# Shaping a nanobody against a putative sterol carrier protein

The target is a putative sterol carrier protein from Bacillota.

Target sequence: MSARDELQELVEKMNANPQHIASEKDRIYQINLEESGPLQIVFKAGQVQVVEGAAPDAEVTLIMNEKNFSKMLKDKLNTTMAFMTGGLKVEGKMGLALKLQEIVKLYQ

Starting nanobody, numbered sequentially along the chain: QLQLVESGGGLVQAGGSMRLSCAASGTISGYDMGWHRQAPGKQRELVAKIFFVKPTYDDSVKGRFTISRDNTKNTVYLQMNSLKVEDTAVYYCAADEFKDSDKDYWGQGTQVTVSS

Folding the sequences together gives this model.
Amino acid sequence: MSARDELQELVEKMNANPQHIASEKDRIYQINLEESGPLQIVFKAGQVQVVEGAAPDAEVTLIMNEKNFSKMLKDKLNTTMAFMTGGLKVEGKMGLALKLQEIVKLYQ
Amino acid sequence: QLQLVESGGGLVQAGGSMRLSCAASGTISGYDMGWHRQAPGKQRELVAKIFFVKPTYDDSVKGRFTISRDNTKNTVYLQMNSLKVEDTAVYYCAADEFKDSDKDYWGQGTQVTVSS
């Protein structure tokens, strides 16, 4: 199962039970996968969707390989350590990378 | 509320060095600390950040500038070496709280002027 397939499954869980995302601010998380290119995780009006491609207006860009993204989606990535060692690069606020991880954790 | 006060700016000749300090009113260990600058007529731009012990730098200052933090003094520093006229700007200290990334704290700024 690809990391994109794993993301789609997670997004379906979030939208099926949106109680933990209902108060999230409208926001785009730009995800640049080193192997397969950019995608966006879009939070809007208490819902979430995946959009292919780059978002020039994203507040944060997370850059990682697909293995680390799969770990993140399963709450198995130490986000702080990945950033410190170069397995995750962050453009924008580091706190948003941590916030995304917290949201993912709530749907495990 | 975290308050930030910059100091150490002033006039320096090109090729010179200067160290900026940012004193915080409280504990900074829970913050992503950084320096930004704004040249006249330009938008504010990131210069350097430090998350825990990992610094990151804008490409225009790599190898010349060093960010550091002293959590025991609640102070962040920017050592600026090999200064260029293009480094002339107001320099702002910034803090982004890890737990609440919607809250940023900013200092008033300190002027750095590099003369040729």
């Amino acid at each position: 199962m690809s990391a994109r397939d794993e993301l789609q499954e997670l997004v379906e869980k979030m939208n099926a039970n949106p109680q933990h995302i209902a108060s999230e601010k409208d926001r785009i998380y730009q995800i640049n996968l080193e192997e397969s290119g950019p995608l966006q995780i879009v939070f809007k009006a208490g819902q979430v969707q995946v959009v292919e491609g780059a978002a020039p207006d994203a507040e944060v860009t997370l850059i990682m390989n697909e293995k680390n993204f799969s770990k993140m989606l399963k709450d198995k990535l130490n986000t702080t350590m990945a950033f410190m060692t170069g397995g995750l690069k962050v453009e924008g606020k580091m706190g948003l990378a941590l916030k995304l991880q917290e949201i993912v954790k709530l749907y495990q | 509320q975290l308050q930030l006060v910059e100091s150490g700016g002033g006039l320096v000749q090109a090729g010179g060095s200067m160290r900026l300090s940012c004193a915080a009113s409280g504990t900074i260990s829970g913050y992503d600390m950084g320096w930004h600058r704004q040249a006249p007529g330009k938008q504010r731009e990131l210069v350097a950040k430090i998350f825990f012990v990992k610094p990151t730098y804008d490409d225009s200052v790599k190898g010349r500038f060093t960010i550091s933090r002293d959590n025991t003094k609640n102070t962040v520093y920017l050592q600026m070496n090999s200064l260029k006229v293009e480094d002339t700007a107001v320099y702002y200290c910034a803090a982004d709280e890890f737990k609440d990334s919607d809250k940023d704290y900013w200092g008033q700024g300190t002027q750095v002027t590099v003369s040729s």

Nothing here is measured in a lab; all structures and binding outcomes are computed.

## The CDR2 and CDR3 loops

Problem: The first candidate changes the binder's phenylalanine 51 to tryptophan and serine 101 to aspartate. Phe51, in CDR2, rests against target Thr80, Phe83 and Met94. Ser101, in CDR3, touches target Gly95 and Leu96, and its backbone hydrogen-bonds to Lys93. Is this variant worth pursuing?

Solution: No, it is predicted to bind worse, and the starting design stays. No reliable pose emerges, so explanations are tentative: tryptophan may be too bulky, or aspartate too polar beside target Leu96.

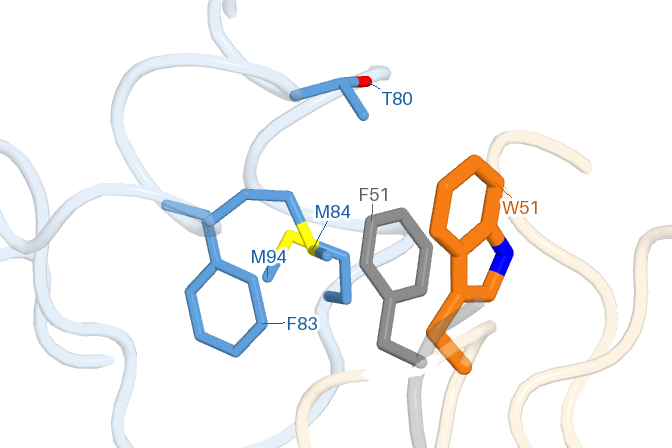
Phenylalanine 51 to tryptophan, overlaid on the starting pose, with the old side chain gray, the new one orange, and target Thr80, Phe83 and Met94 blue. These views use one predicted model apiece and draw its polar contacts as dashes; the description keeps to bonds found in a majority of the models.

Problem: Next come serine 101 to tyrosine and aspartate 102 to serine. Ser101 lies against target Gly95 and Leu96, while Asp102 forms a salt bridge with target Arg27. What happens to binding strength?

Solution: Predicted strength decreases. The new contacts are uncertain, but serine cannot keep the salt bridge, and tyrosine may crowd the loop.

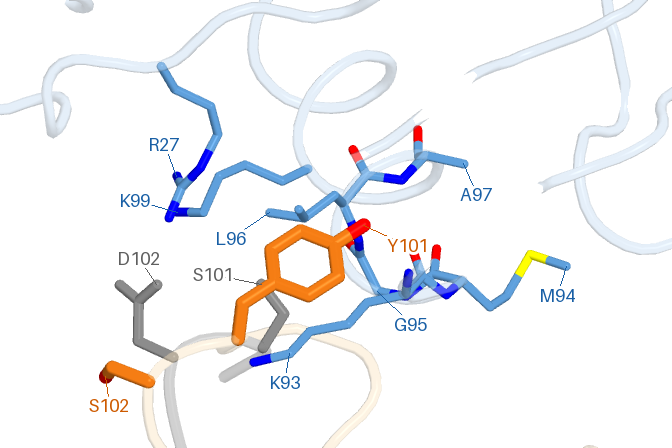
Serine 101 to tyrosine and aspartate 102 to serine, overlaid on the starting pose near target Arg27, Gly95 and Leu96.

Problem: Binder Lys49 hydrogen-bonds to the backbone of target Gly92, and binder Asp96 leans on target Lys93. How do lysine 49 to threonine and aspartate 96 to histidine rate?

Solution: Harmful, most likely, according to the prediction. The pose is unresolved, though threonine is probably too short to reach that backbone.

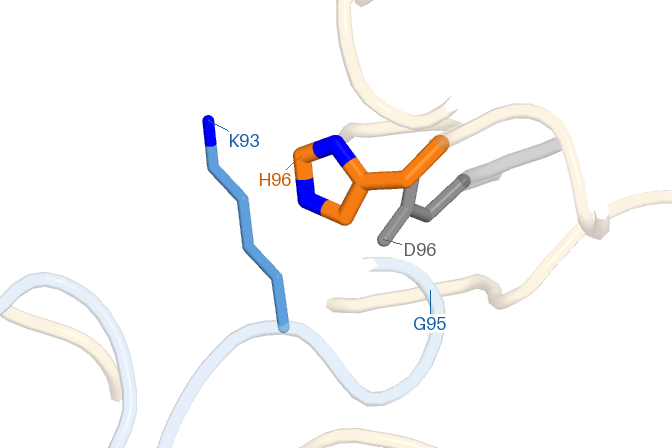
Aspartate 96 to histidine, beside target Lys93 and Gly95.

Problem: Phenylalanine 51 to glutamate replaces the ring against target Phe83 and Met94, while aspartate 96 to lysine reverses a charge beside target Lys93. Is this a weaker or stronger partner?

Solution: Weaker, the model suggests, with no dependable placement. Burying a charge among greasy side chains is costly, and the neighbouring lysines may repel.

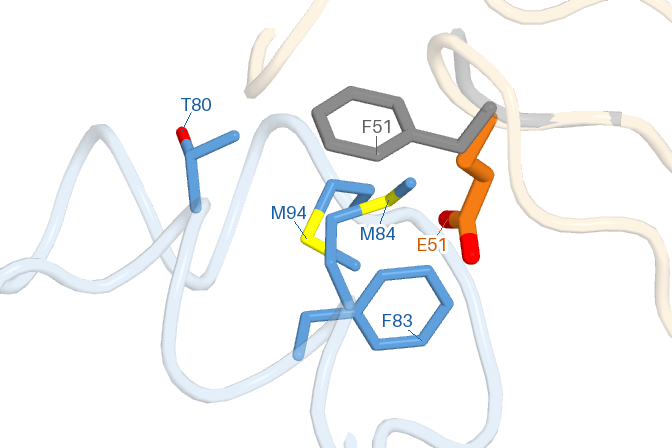
Phenylalanine 51 to glutamate, overlaid on the starting pose near target Phe83 and Met94.

Problem: Binder Phe51 touches target Phe83, and binder Asp104 forms a salt bridge with target Lys93. Is binding worse or better with phenylalanine 51 to tyrosine and aspartate 104 to leucine?

Solution: Worse, as computed. Without a trustworthy structure, either the added hydroxyl or the missing charge could be responsible.

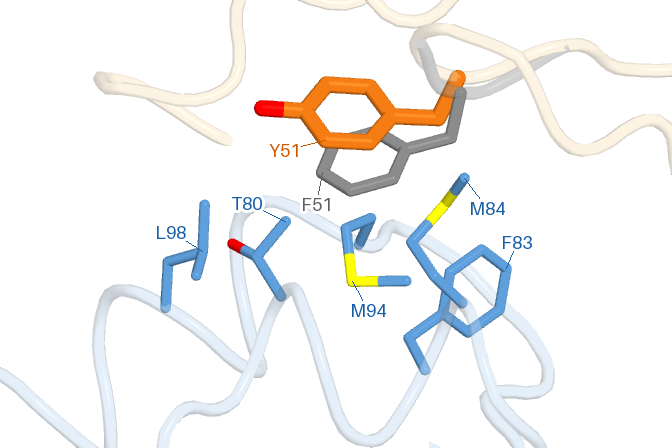
Phenylalanine 51 to tyrosine, overlaid on the starting pose near target Phe83, Met94 and Leu98.

## CDR1 and its neighbouring loops

Problem: This candidate changes aspartate 32 to glutamate and serine 101 to proline. Asp32, in CDR1, only grazes target Met94, and Ser101 sits along target Lys93, Gly95 and Leu96. Is it worth pursuing?

Solution: Yes, it is predicted to bind better and becomes the best design so far. Glu32 hydrogen-bonds to the backbone of target Met94. Pro101 keeps serine's contacts and adds target Lys99, although binder Asp102 now sits near the like charge of target Glu59. Glutamate's longer reach, proline's stiffening of the loop, or both may explain the gain.

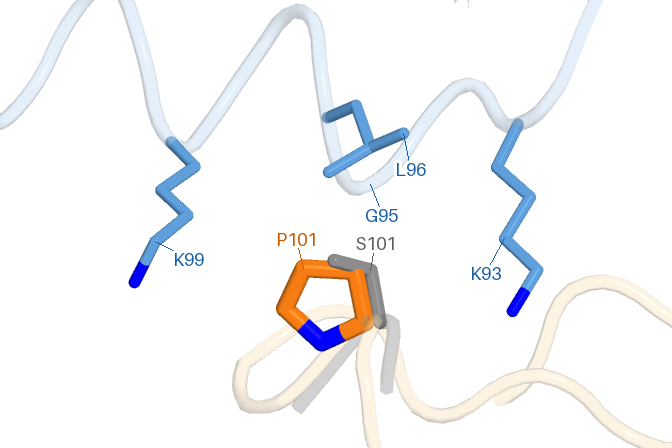
Serine 101 to proline, among target Lys93, Gly95, Leu96 and Lys99.

Problem: Binder Glu32 holds the backbone of target Met94. Binder Lys54 lies on target Phe83 and Met84, hydrogen-bonding to the former's backbone. What is the impact of glutamate 32 to phenylalanine and lysine 54 to tyrosine?

Solution: Predicted binding falls far below the best design so far, and no clear pose remains. The rings probably sacrifice those hydrogen bonds while adding awkward bulk.

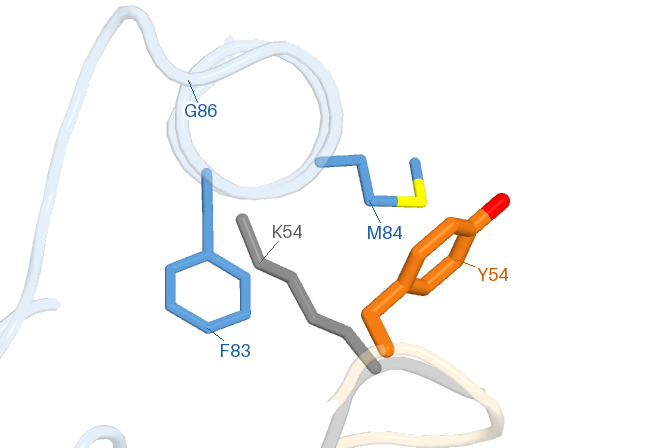
Lysine 54 to tyrosine, beside target Phe83, Met84 and Gly86.

Problem: Binder Asp102 and Asp104 pair with target Arg27 and Lys93, respectively. How do aspartate 102 to lysine and aspartate 104 to tryptophan rate?

Solution: Very harmful, by prediction. The geometry is uncertain, but neither replacement can form those salt bridges, and target Arg27 would likely repel lysine.

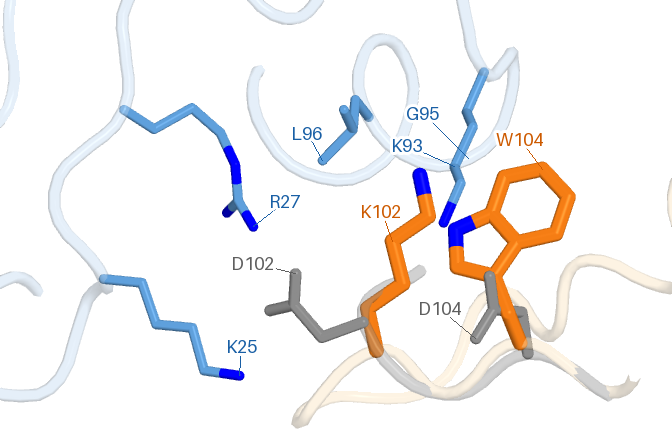
Aspartate 102 to lysine and aspartate 104 to tryptophan, overlaid on the earlier pose near target Lys25, Arg27 and Lys93.

Problem: Binder Phe51 now touches target Leu98 as well as Thr80, Phe83 and Met94, and binder Asp102 still pairs with target Arg27. Do phenylalanine 51 to methionine and aspartate 102 to tryptophan make a weaker or stronger partner?

Solution: Much weaker, it appears from the model, which cannot place the binder reliably. Losing the salt bridge is a plausible cause, though methionine may contribute.

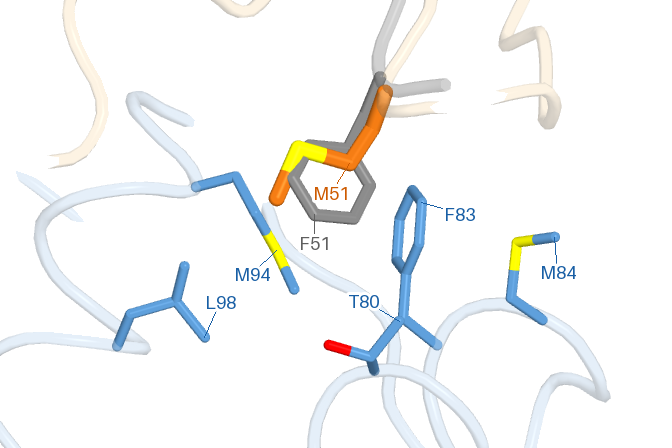
Phenylalanine 51 to methionine, facing target Phe83, Met94 and Leu98.

Problem: Binder Phe52 rests on target Thr80, while binder Asp102 engages target Arg27. Is binding worse or better with phenylalanine 52 to valine and aspartate 102 to tryptophan?

Solution: Far worse, as modelled, with no settled pose. Suspicion again falls on removing the acid, but the smaller valine may also pack less well.

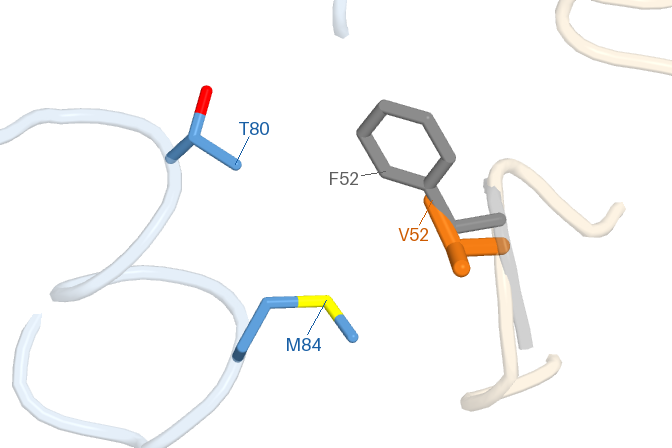
Phenylalanine 52 to valine, overlaid on the earlier pose near target Thr80 and Met84.

Problem: Binder Glu32 bonds to target Met94, and binder Pro101 nestles against target Gly95, Leu96 and Lys99. Is a candidate with glutamate 32 to tyrosine and proline 101 to glycine worth pursuing?

Solution: No, it is expected to bind far worse. Its contacts cannot be trusted, but glycine probably loosens the loop, and tyrosine may not reproduce glutamate's hydrogen bond.

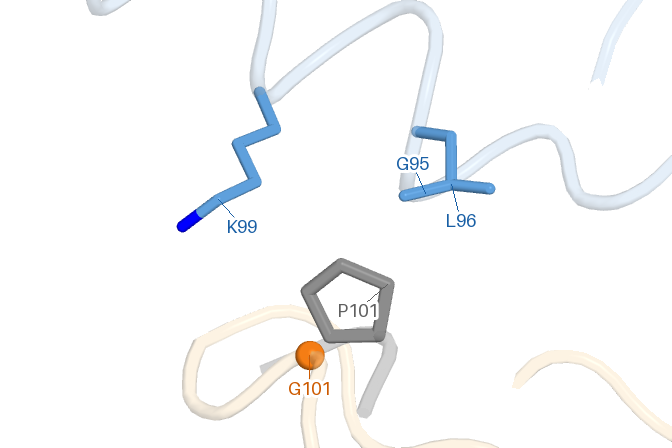
Proline 101 to glycine, overlaid on the earlier pose near target Gly95, Leu96 and Lys99.

## Around target Phe83 and the Gly92 to Lys99 stretch

Problem: Binder Phe51 sits against target Thr80, Phe83, Met94 and Leu98, while binder Phe98 just brushes target Gly95 and Leu98. Do phenylalanine 51 to glutamine and phenylalanine 98 to leucine make a weaker or stronger partner?

Solution: Stronger, the prediction suggests, and both changes carry forward. Gln51 touches target Phe83 and Met94, and binder Leu98 settles on that methionine. Binder Phe52 gains target Phe83 and Met94, and binder Val53 reaches target Met84. Meanwhile, the binder's Lys54 hydrogen bond and Asp104 salt bridge disappear. Smaller side chains may let neighbouring residues fit more snugly.

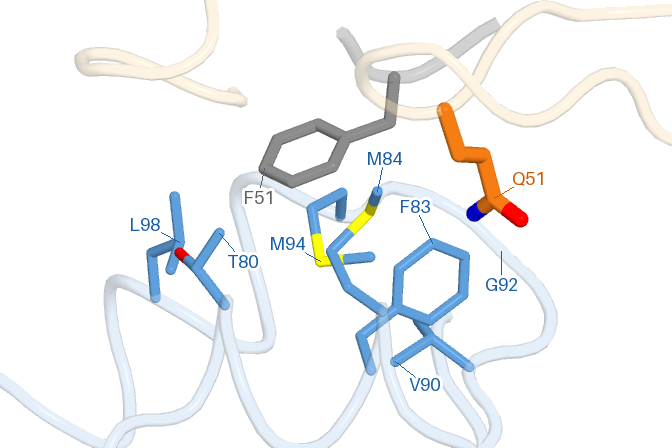
Phenylalanine 51 to glutamine, among target Phe83, Val90, Gly92 and Met94.

Problem: Binder Pro101 lies on target Gly95, Leu96 and Lys99, and binder Asp102 now bridges to target Lys25 and Arg27. What do proline 101 to arginine and aspartate 102 to serine do to binding strength?

Solution: Computed strength decreases sharply, leaving the pose in doubt. Adding a positive charge and removing a negative one probably suits this basic surface poorly.

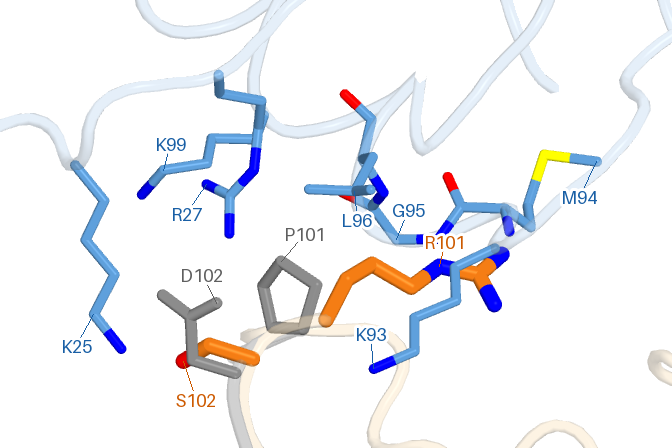
Proline 101 to arginine and aspartate 102 to serine, overlaid on the earlier pose near target Lys25, Arg27 and Lys99.

Problem: Binder Phe52 covers target Thr80, Phe83 and Met94, and binder Pro101 reaches target Lys99. How do phenylalanine 52 to glutamine and proline 101 to alanine rate?

Solution: Most likely very harmful, the model indicates. Gln52 makes no lasting contact, Ala101 keeps proline's contacts except target Lys99, and binder Gln51 slips off target Phe83. Binder Lys54 regains its hydrogen bond and binder Leu98 meets target Leu98, but these apparently cannot offset the lost packing.

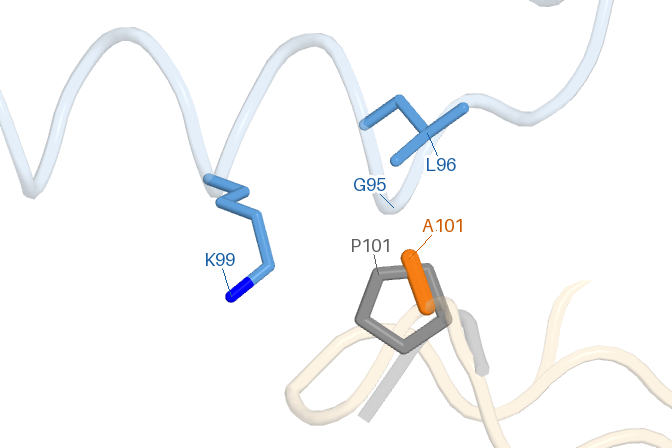
Proline 101 to alanine, beside target Gly95, Leu96 and Lys99.

Problem: Binder Lys49 bonds to the backbone of target Gly92, and binder Pro101 fits against target Gly95 and Leu96. Is binding worse or better with lysine 49 to asparagine and proline 101 to tyrosine?

Solution: Much worse, by prediction, with no convincing arrangement of the complex. Asparagine may fall short of the backbone, and tyrosine may not fit proline's space.

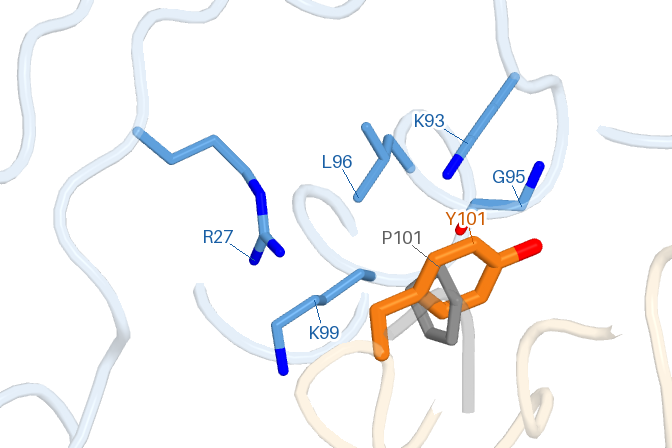
Proline 101 to tyrosine, near target Arg27, Lys93, Leu96 and Lys99.

Problem: In the best design so far, Lys54 rests on target Phe83 without a hydrogen bond, and Asp96 touches target Lys93. Is a candidate with lysine 54 to isoleucine and aspartate 96 to tyrosine worth pursuing?

Solution: Yes, it is predicted to bind better, and both changes are kept. Ile54 contacts target Phe83 and Met84, while Tyr96 only skims target Lys93. Binder Gln51 leaves target Met94 and hydrogen-bonds to the Gly92 backbone, and binder Asp104 recovers its salt bridge. Isoleucine plausibly suits this hydrophobic patch, though neither change is tested alone.

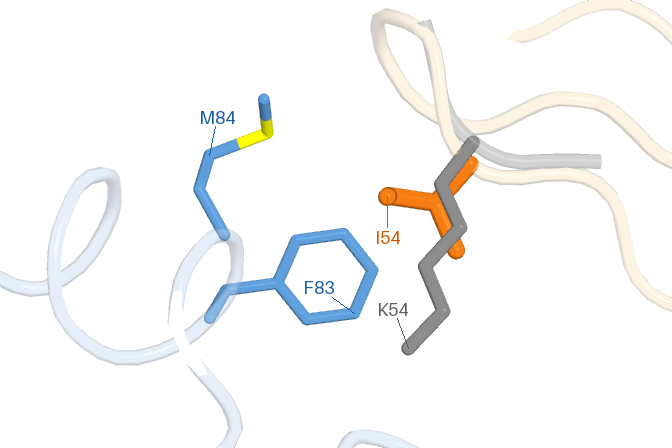
Lysine 54 to isoleucine, against target Phe83 and Met84.

## What this target wants from a binder

That last candidate is the best overall, with predicted binding far better than the start. It carries Glu32, Gln51, Ile54, Tyr96, Leu98 and Pro101.

Final sequence: QLQLVESGGGLVQAGGSMRLSCAASGTISGYEMGWHRQAPGKQRELVAKIQFVIPTYDDSVKGRFTISRDNTKNTVYLQMNSLKVEDTAVYYCAAYELKDPDKDYWGQGTQVTVSS

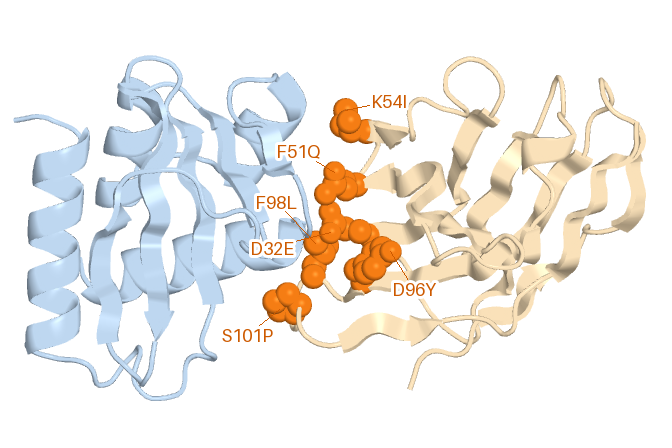
The final complex, with the target pale blue, the binder pale orange, and side chains that differ from the start as orange spheres.

The predictions favor hydrophobic side chains over target Phe83, Met84 and Met94, supplied by binder Phe52, Val53, Ile54 and Leu98. They also favor polar side chains long enough to reach the target's backbone: binder Glu32 to target Met94, and binder Lys49 and Gln51 to target Gly92. In CDR3, they prefer a compact, rigid proline at 101 and an acid at 102 facing target Lys25 and Arg27. Binder Asp104 pairs with target Lys93, although one improved candidate lacks that bridge.

They argue against large rings at binder positions 32 and 101, shorter side chains at 49, giving up the ring at 52, and removing either acid at 102 or 104. Every candidate makes two changes at once, so these preferences for single positions remain inferences.